# Antibody substitutions against an ArnR1-like winged helix-turn-helix domain

Target, an archaeal protein: MTNFAEKYLKDTLKAIYSFGSNLITVRRIRTYLRIKGSDRSKISLISRSLKLLERDGFLKRNGSRNPMSYKIVFLKEELTIPEIVFCIMKEKKISR

Starting antibody Fv: VH: EVQLVESGGGLVQPGGSLRLSCAASGFTISSYPMNWVRQAPGKGLEWVSYIFSRDGSTYYADSVKGRFTISRDNAKNSLYLQMNSLRAEDTAVYYCARYYFNTSTGKLYAHWGQGTLVTVSS VL: DIQLTQSPSSLSASVGDRVTITCQASQDIDYYVNWYQQKPGKAPKLLIYDHKNLTTGVPSRFSGSGSGTDFTFTISSLQPEDIATYYCQQNNSPPQRTFGGGTKVEIK

Structure prediction before any mutation:
């Protein structure tokens, strides 16, 4: 995971924690972070962050793919954002 | 109610060993990252060691690496610090501490024990 | 490894004075700085987490600000019960939980 990927993972988590609802989409995160819909590289980093959070059990898909949406699986350990990032970055399942 | 109680401190000679214990109540110790932090007399706080909740991996400050071992016993709900090859500069009050972020309140919580004194002297 | 440089190491002020303590990190730690109060013989008490958020029950005269590498802790009107040593601490980079060197606050 590059420094940009780690930054976007952290910022994605900050956005998720600011939401008052259990509906998490790339659009909602992008809007919170004030990223334009035309910025494909930043949007891709958000989408990848959501997939990593799902892979490690922090999010679950709602089953819809148009748009793709997620819900929080409230963390049993109640880790801090830096600790969630630490957990994801330790995983060896995804090559960059 | 969350409580952390350290024990096992005492006087030990340089080169000796000591095991500190931290009994936790009000939460399951294996569900949270746990820390040891020390404070030498008249000095500041120094992070010593960390055990990660999910996989039990352990981490140490350079000053203690290779000499100290953090561990936990889930059946006893307790955290330990095994201290070997003790030096005069290891003299300190040792605290165990838990930090967690409560997703419902949006707040960070820190719980510390009252500490146990380790004196390394001839 | 992240190092925190805290200034000043000690200060004396009168009751009612504004007190300001700074904490400078050796690298960018976002806003993940905590501030602790420690009185003699006691464990540290968390006052402020993630640069500006007060812990429950902490009086509003305590505040924090900053981001990146430069952080500030302020007591708007020093009270006699605020005599203590204050520490900054970073939580940006688990597993390390680096502390600043501390600032001893006294009443003159």
């Amino acid at each position: 995971m590059t420094n940009f990927a780690e930054k976007y993972l952290k910022d994605t988590l900050k956005a998720i924690y600011s939401f008052g609802s259990n509906l998490i989409t790339v659009r909602r995160i992008r809007t919170y972070l004030r990223i334009k819909g035309s910025d494909r590289s930043k949007i891709s980093l958000i989408s990848r962050s959501l997939k990593l959070l799902e892979r490690d059990g922090f999010l679950k898909r709602n089953g819809s793919r148009n748009p793709m949406s997620y819900k929080i699986v409230f963390l049993k350990e109640e880790l801090t954002i830096p600790e969630i990032v630490f957990c994801i970055m330790k995983e060896k399942k995804i090559s960059r | 109610e969350v409580q952390l109680v350290e024990s096992g401190g005492g006087l030990v000679q340089p080169g000796g060993s000591l095991r500190l214990s931290c009994a936790a109540s009000g939460f399951t110790i294996s569900s949270y990252p746990m820390n040891w932090v020390r404070q030498a007399p008249g000095k500041g706080l120094e992070w010593v060691s960390y055990i990660f909740s999910r996989d039990g991996s352990t981490y140490y400050a350079d000053s203690v690496k290779g000499r100290f071992t953090i561990s936990r016993d889930n059946a006893k709900n307790s955290l330990y610090l095994q201290m070997n090859s003790l030096r005069a500069e290891d003299t300190a009050v040792y605290y165990c501490a838990r930090y967690y972020f409560n997703t419902s309140t949006g707040k960070l919580y820190a719980h510390w024990g009252q500490g146990t004194l380790v004196t390394v002297s001839s | 490894d992240i190092q925190l440089t805290q200034s000043p190491s000690s200060l004396s002020a009168s009751v009612g004075d504004r007190v300001t303590i700074t904490c400078q990190a050796s690298q960018d730690i976002d806003y993940y700085v905590n501030w602790y109060q420690q009185k003699p013989g006691k464990a540290p008490k968390l006052l402020i987490y993630d640069h500006k958020n007060l812990t429950t029950g902490v009086p509003s005269r305590f505040s924090g600000s900053g981001s990146g590498t430069d952080f500030t802790f302020t007591i708007s009107s020093l009270q006699p019960e605020d005599i203590a040593t204050y520490y900054c601490q970073q939580n940006n980079s688990p597993p390390q939980r680096t502390f600043g060197g501390g600032t001893k606050v006294e009443i003159k």

H: and L: mark the antibody's heavy and light chains, each numbered sequentially; unprefixed residues belong to the target. All structures are models, and every verdict on binding is a prediction from them, never a measurement.

The site spans helical residues K10, K14 and Y17, loop residues D56 to F58, and the stretch from F74 to K90. It mixes exposed charges with hydrophobic side chains such as L79, P82 and F86.

## L:N91L

How does leucine fare in CDR-L3?

Result: It is computed to be favorable, and becomes the running best. Both side chains only graze P82, while the H:R54–E77 salt bridge and the H:F101–E78 backbone hydrogen bond disappear. These contacts do not explain the gain.

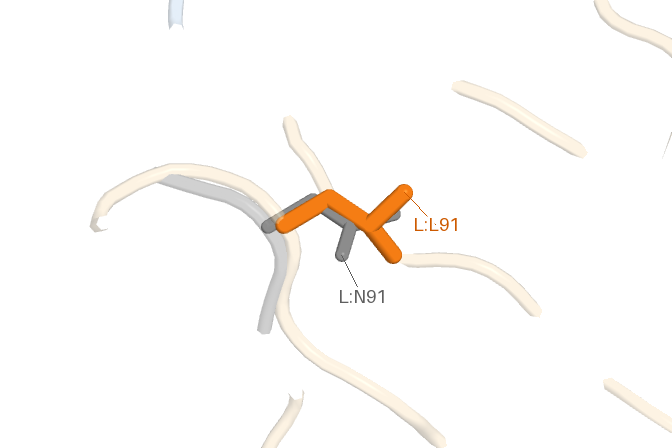
L:N91L, with no target residue near enough to draw; close-ups show old side chains gray, new ones orange and target residues blue. The close-ups each come from a single predicted structure, whose polar contacts are dashed; only those that persist from model to model count as bonds in the text.

## H:S31D/H:P33S/L:T55S

What follows from changing CDR-H1 and CDR-L2 together?

Result: The calculation is indifferent. H:D31 moves from E77 to K76, and H:S33 trades proline's packing against L79 and E83 for a hydrogen bond to E83. L:55 makes no lasting contact either way.

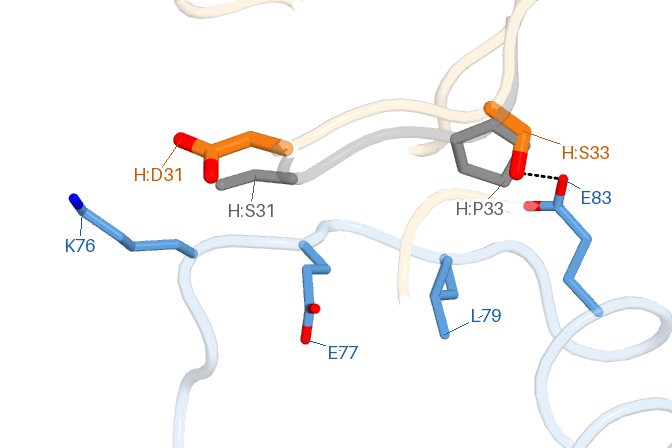
H:S31D/H:P33S beside K76, E77, L79 and E83.

## H:F101Y

What does an added hydroxyl do in CDR-H3?

Result: It is computed to be neutral. Either ring lies against Y17 and T80, so the hydroxyl appears to add little.

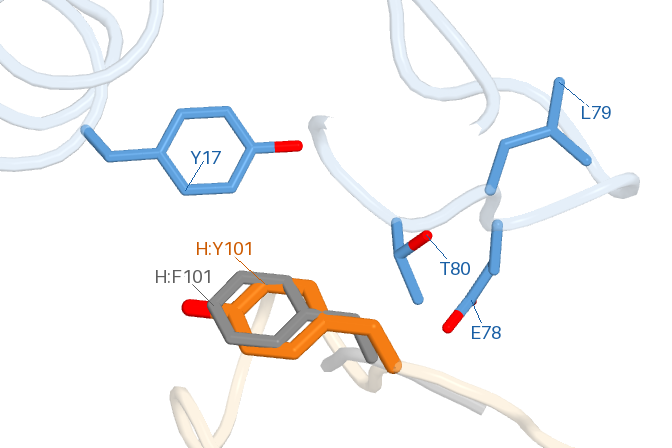
H:F101Y beside Y17, E78, L79 and T80.

## L:Y32M

How does methionine compare with tyrosine in CDR-L1?

Result: The calculation strongly disfavors it. Tyrosine rests against K14 and P82, whereas the variant cannot be placed reliably. A broad, rigid ring may support this surface better than a flexible chain.

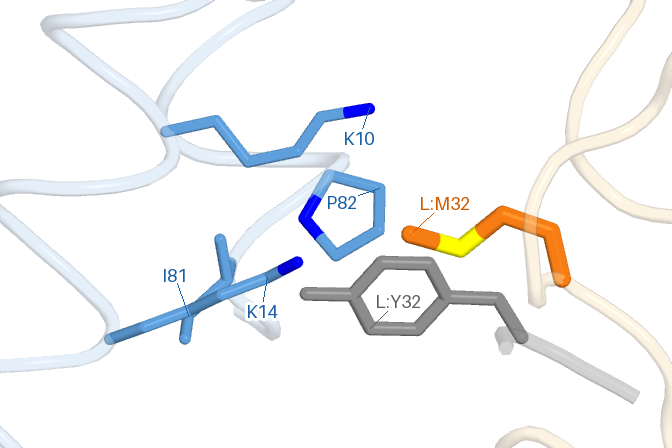
L:Y32M, overlaid on the earlier pose, near K10, K14, I81 and P82.

## H:Y59D/H:F101Y/L:Y32M

What happens when three aromatic positions change?

Result: The variant is computed to be highly unfavorable. Its placement is again uncertain. Aspartate removes a CDR-H2 tyrosine that touches F86 and hydrogen-bonds to K90, but L:Y32M alone could account for the outcome.

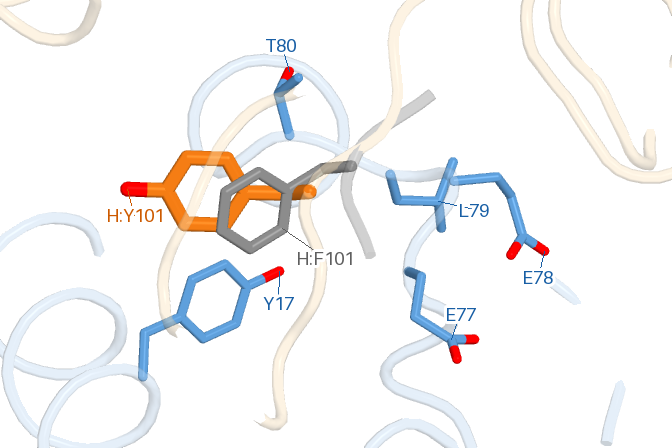
H:F101Y near Y17 and E77 to T80.

## H:R54N

How does a shorter, neutral residue fare in CDR-H2?

Result: It is heavily disfavored by the calculation. Asparagine keeps the hydrogen bond to D56's backbone and the F58 contact, but touches F74 instead of C87. The H:P33–E83 and H:F52–F86 contacts also go, suggesting that arginine helps seat its neighbors.

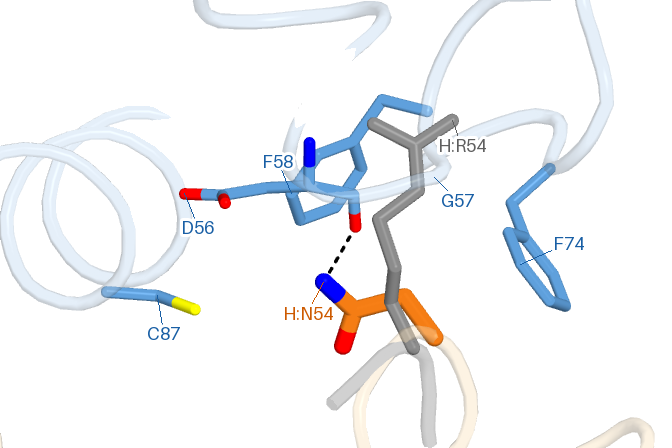
H:R54N, with the old binder overlaid on the new pose, near D56, F58, F74 and C87.

## H:Y100N/H:F101Y/H:T103I

What comes of three CDR-H3 substitutions?

Result: The calculation favors them, and all enter the running best. H:N100 hydrogen-bonds to E78, which tyrosine simply leaned against, and the greasier H:I103 reaches L75 as well as Y17. H:Y101 keeps its ring contacts, while its backbone bond to E78 and the H:R54–E77 salt bridge return. H:F101Y was neutral alone, so the other two may matter more, though neither is isolated.

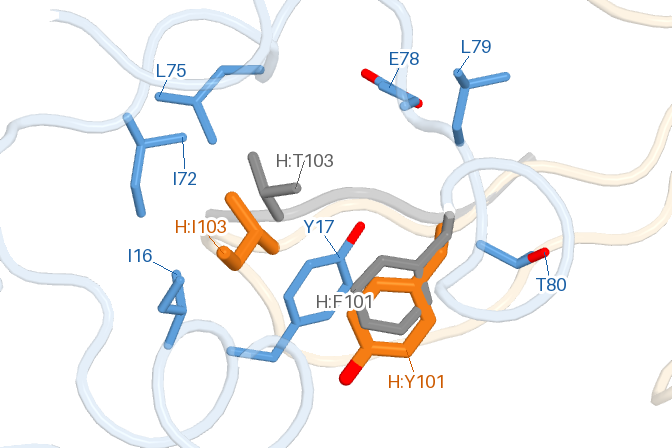
H:F101Y/H:T103I near Y17, I72, L75, E78 and T80.

## H:F52N/H:Y101H/L:P95L

What is the effect across CDR-H2, CDR-H3 and CDR-L3?

Result: This combination is computed to be very unfavorable. Phenylalanine covers L79, F86 and C87, whereas H:N52 only brushes C87. H:H101 keeps Y17 but loses T80 and the E78 backbone bond; L:L95 still meets F86. Reduced hydrophobic coverage is a plausible cause, though no substitution can be singled out.

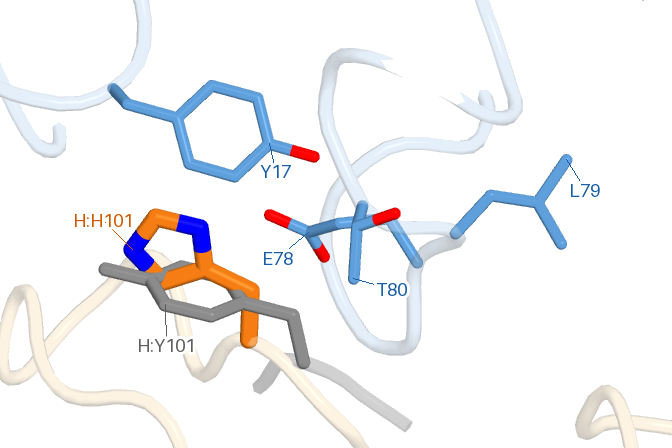
H:Y101H beside Y17, E78, L79 and T80.

## H:S31D

What does this CDR-H1 aspartate do alone?

Result: Predicted binding is about level. Serine skims E77, while aspartate touches K76 without a salt bridge, and H:I103 loses L75. Nearby opposite charges do not guarantee a gain.

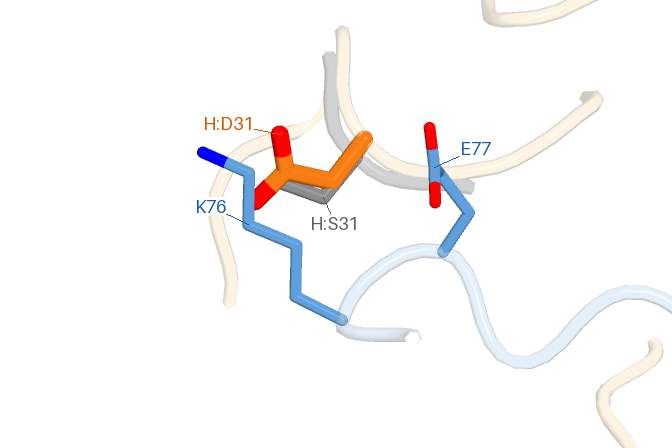
H:S31D beside K76 and E77.

## H:F52L/H:R54K

How do two conservative CDR-H2 substitutions fare?

Result: The calculation sharply disfavors the pair. H:L52 retains L79 but loses F86 and C87. H:K54 still bonds to D56's backbone, but a backbone hydrogen bond replaces the E77 salt bridge. The antibody settles differently, losing the H:Y50–E83 hydrogen bond, so shape seems to matter beyond charge and hydrophobicity.

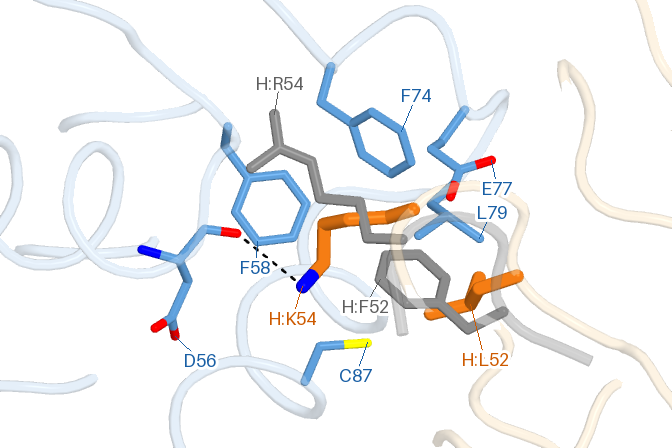
H:F52L/H:R54K, with the old binder overlaid on the new pose, near D56, F58, E77, L79 and C87.

## H:P33S

What does serine alone do here in CDR-H1?

Result: It is computed to be neutral. A hydrogen bond to E83 again replaces packing against L79 and E83, apparently an even exchange. H:N102 also gains a bond to E78.

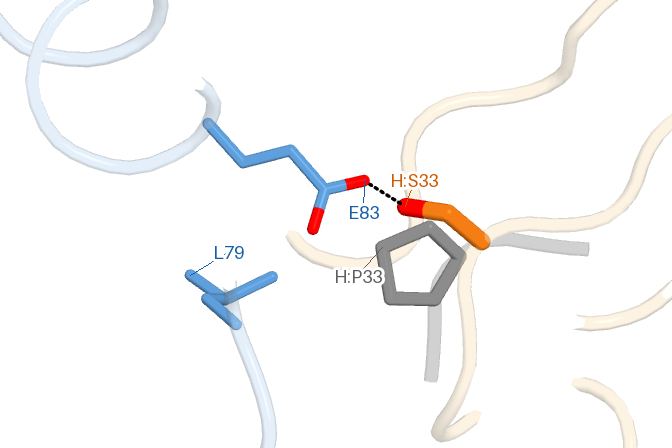
H:P33S beside L79 and E83.

## H:Y32H/H:G106K

How do histidine in CDR-H1 and lysine in CDR-H3 fare?

Result: The pair is computed to be favorable and joins the running best. H:H32 keeps the E78 contact and adds a hydrogen bond to E77's backbone. H:K106 reaches S18's backbone, where glycine had no lasting contact, and H:R54 gains G57's backbone. These bonds may outweigh H:D55's new proximity to the similarly charged E91.

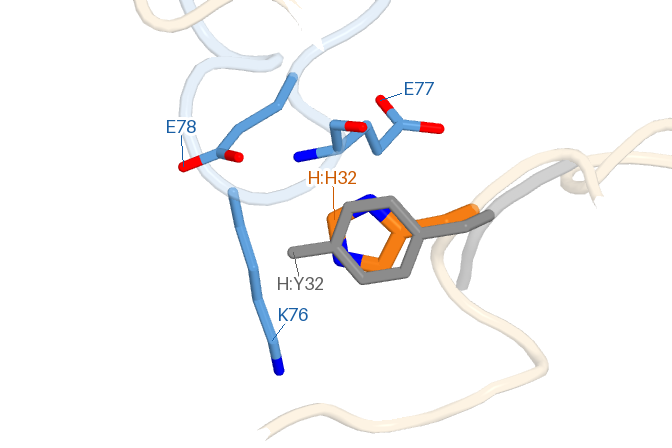
H:Y32H beside K76, E77 and E78.

## H:F52I/H:K106Y

What about isoleucine in CDR-H2 with tyrosine in CDR-H3?

Result: They are strongly disfavored by the calculation. H:I52 adds L79 to the C87 contact, but H:Y106 loses S18. The H:H32–E77 and H:Y50–E83 hydrogen bonds vanish too, so the cost may be spread across the interface.

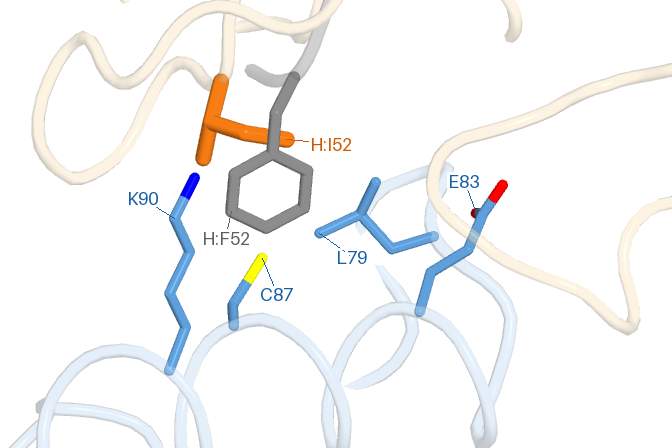
H:F52I near L79, E83, C87 and K90.

## H:P33S/H:S104R

What happens when a CDR-H3 arginine accompanies the CDR-H1 serine?

Result: The calculation shows no clear preference. H:S33 again exchanges packing for an E83 hydrogen bond, and neither residue at H:104 engages the target consistently. H:F52 gains F86, while H:H32 loses its E77 bond and H:I103 loses I72.

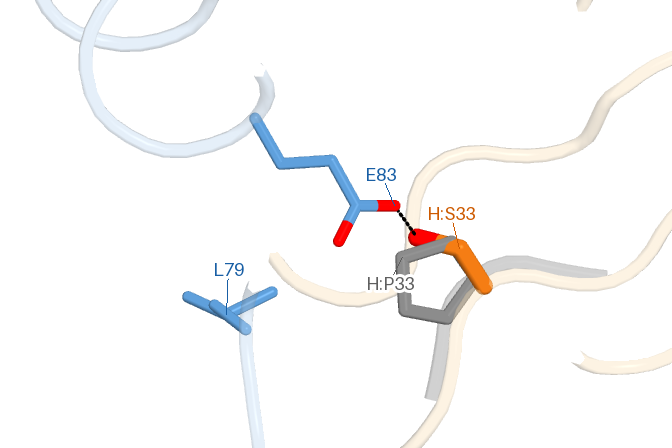
H:P33S near L79 and E83.

## H:S31D/L:T55Q/L:R97V

What follows from changes in CDR-H1, CDR-L2 and CDR-L3?

Result: The set is computed to be neutral. H:D31 touches K76, L:55 stays uninvolved, and H:F52 gains F86. L:V97 gives up arginine's salt bridge to E83, which seems dispensable in this combination.

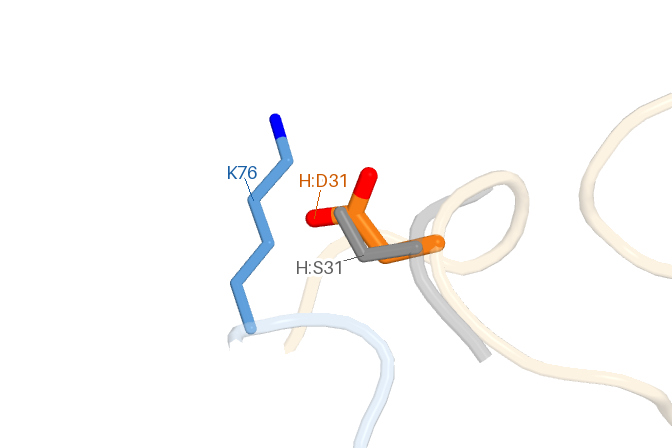
H:S31D beside K76.

## L:D30L/L:Y32D

What does relocating CDR-L1's negative charge do?

Result: It is computed to be markedly unfavorable. L:L30 touches K7 and K10 but forfeits salt bridges to K10 and K14. L:D32 pairs with K10, yet loses tyrosine's contacts with K14 and P82. As with methionine, the missing ring is a likely contributor.

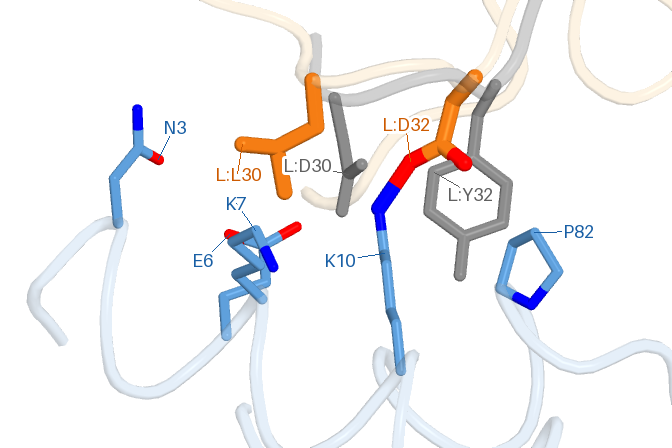
L:D30L/L:Y32D, with the old binder overlaid on the new pose, near E6, K7, K10 and P82.

## H:Y99F

What does removing a CDR-H3 hydroxyl do?

Result: The calculation finds little difference. Both rings only skim T80 and E83, leaving the hydroxyl no evident role in the interface.

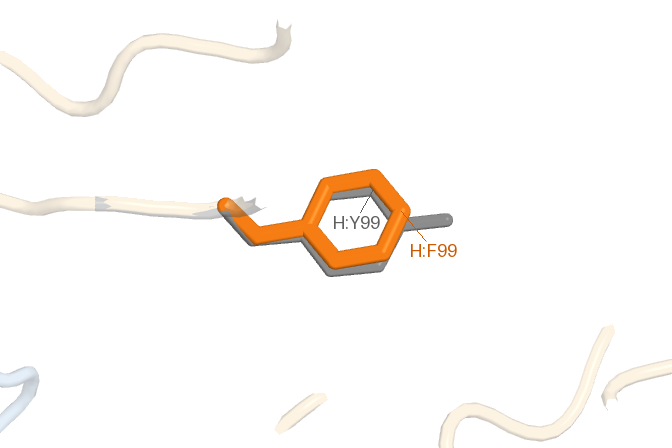
H:Y99F, with no target residue near enough to draw.

## H:R54K/H:I103S/L:Y31N

How do smaller residues fare in CDR-H2, CDR-H3 and CDR-L1?

Result: The calculation heavily disfavors them. H:K54 touches only C87, abandoning arginine's contacts with D56, G57, F58 and E77. H:S103 loses Y17, I72, F74 and L75, and L:N31 loses K14. Any of these losses could contribute.

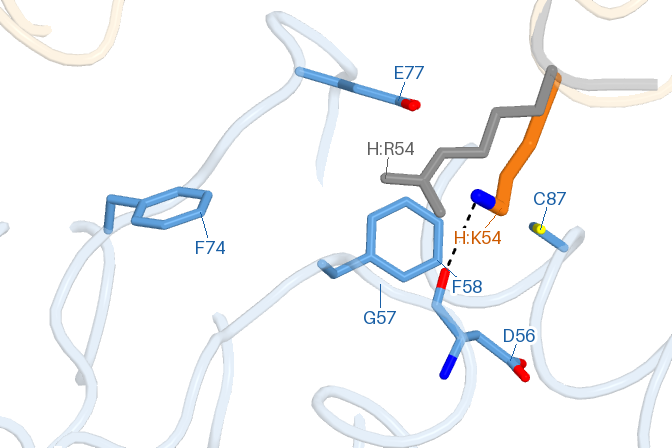
H:R54K near D56, G57, F58, E77 and C87.

## What the target wants

The overall best carries L:N91L/H:Y100N/H:F101Y/H:T103I/H:Y32H/H:G106K. It is computed to be far more favorable than the start, with a confidently modeled interface.

Final sequence: VH: EVQLVESGGGLVQPGGSLRLSCAASGFTISSHPMNWVRQAPGKGLEWVSYIFSRDGSTYYADSVKGRFTISRDNAKNSLYLQMNSLRAEDTAVYYCARYNYNISTKKLYAHWGQGTLVTVSS VL: DIQLTQSPSSLSASVGDRVTITCQASQDIDYYVNWYQQKPGKAPKLLIYDHKNLTTGVPSRFSGSGSGTDFTFTISSLQPEDIATYYCQQLNSPPQRTFGGGTKVEIK

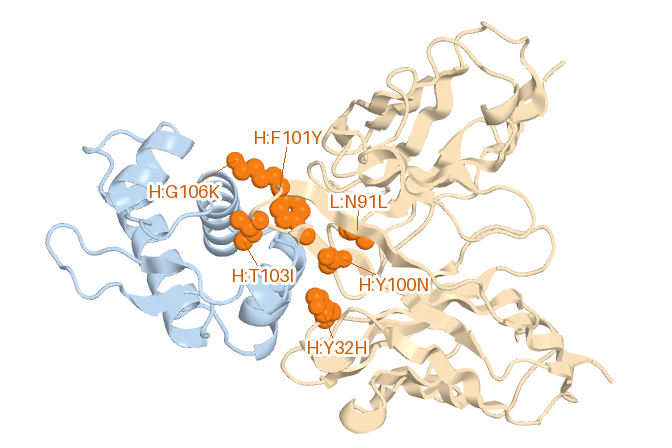
The final complex, with the target pale blue, the antibody pale orange and changed side chains as orange spheres.

The predictions most clearly favor keeping tyrosine at L:32, against K14 and P82, and arginine at H:54, whose long side chain and guanidinium suit the D56 loop and E77. Phenylalanine at H:52, by C87, also looks valuable, although it was only replaced in combinations.

The favored design puts an aromatic ring at H:101 and a hydrophobic residue at H:103 against Y17 and its neighbors. Hydrogen-bond donors at H:32, H:100 and H:106 meet E77, E78 and S18, and aspartate at L:30 pairs with K10 and K14. Leucine at L:91 is favored for reasons the contacts leave open.

The substitutions tried at H:31, H:33, H:99, H:104, L:55 and L:97 make little predicted difference. The predictions argue against removing the rings at L:32 and H:52 or shortening H:R54, even when the replacement looks conservative.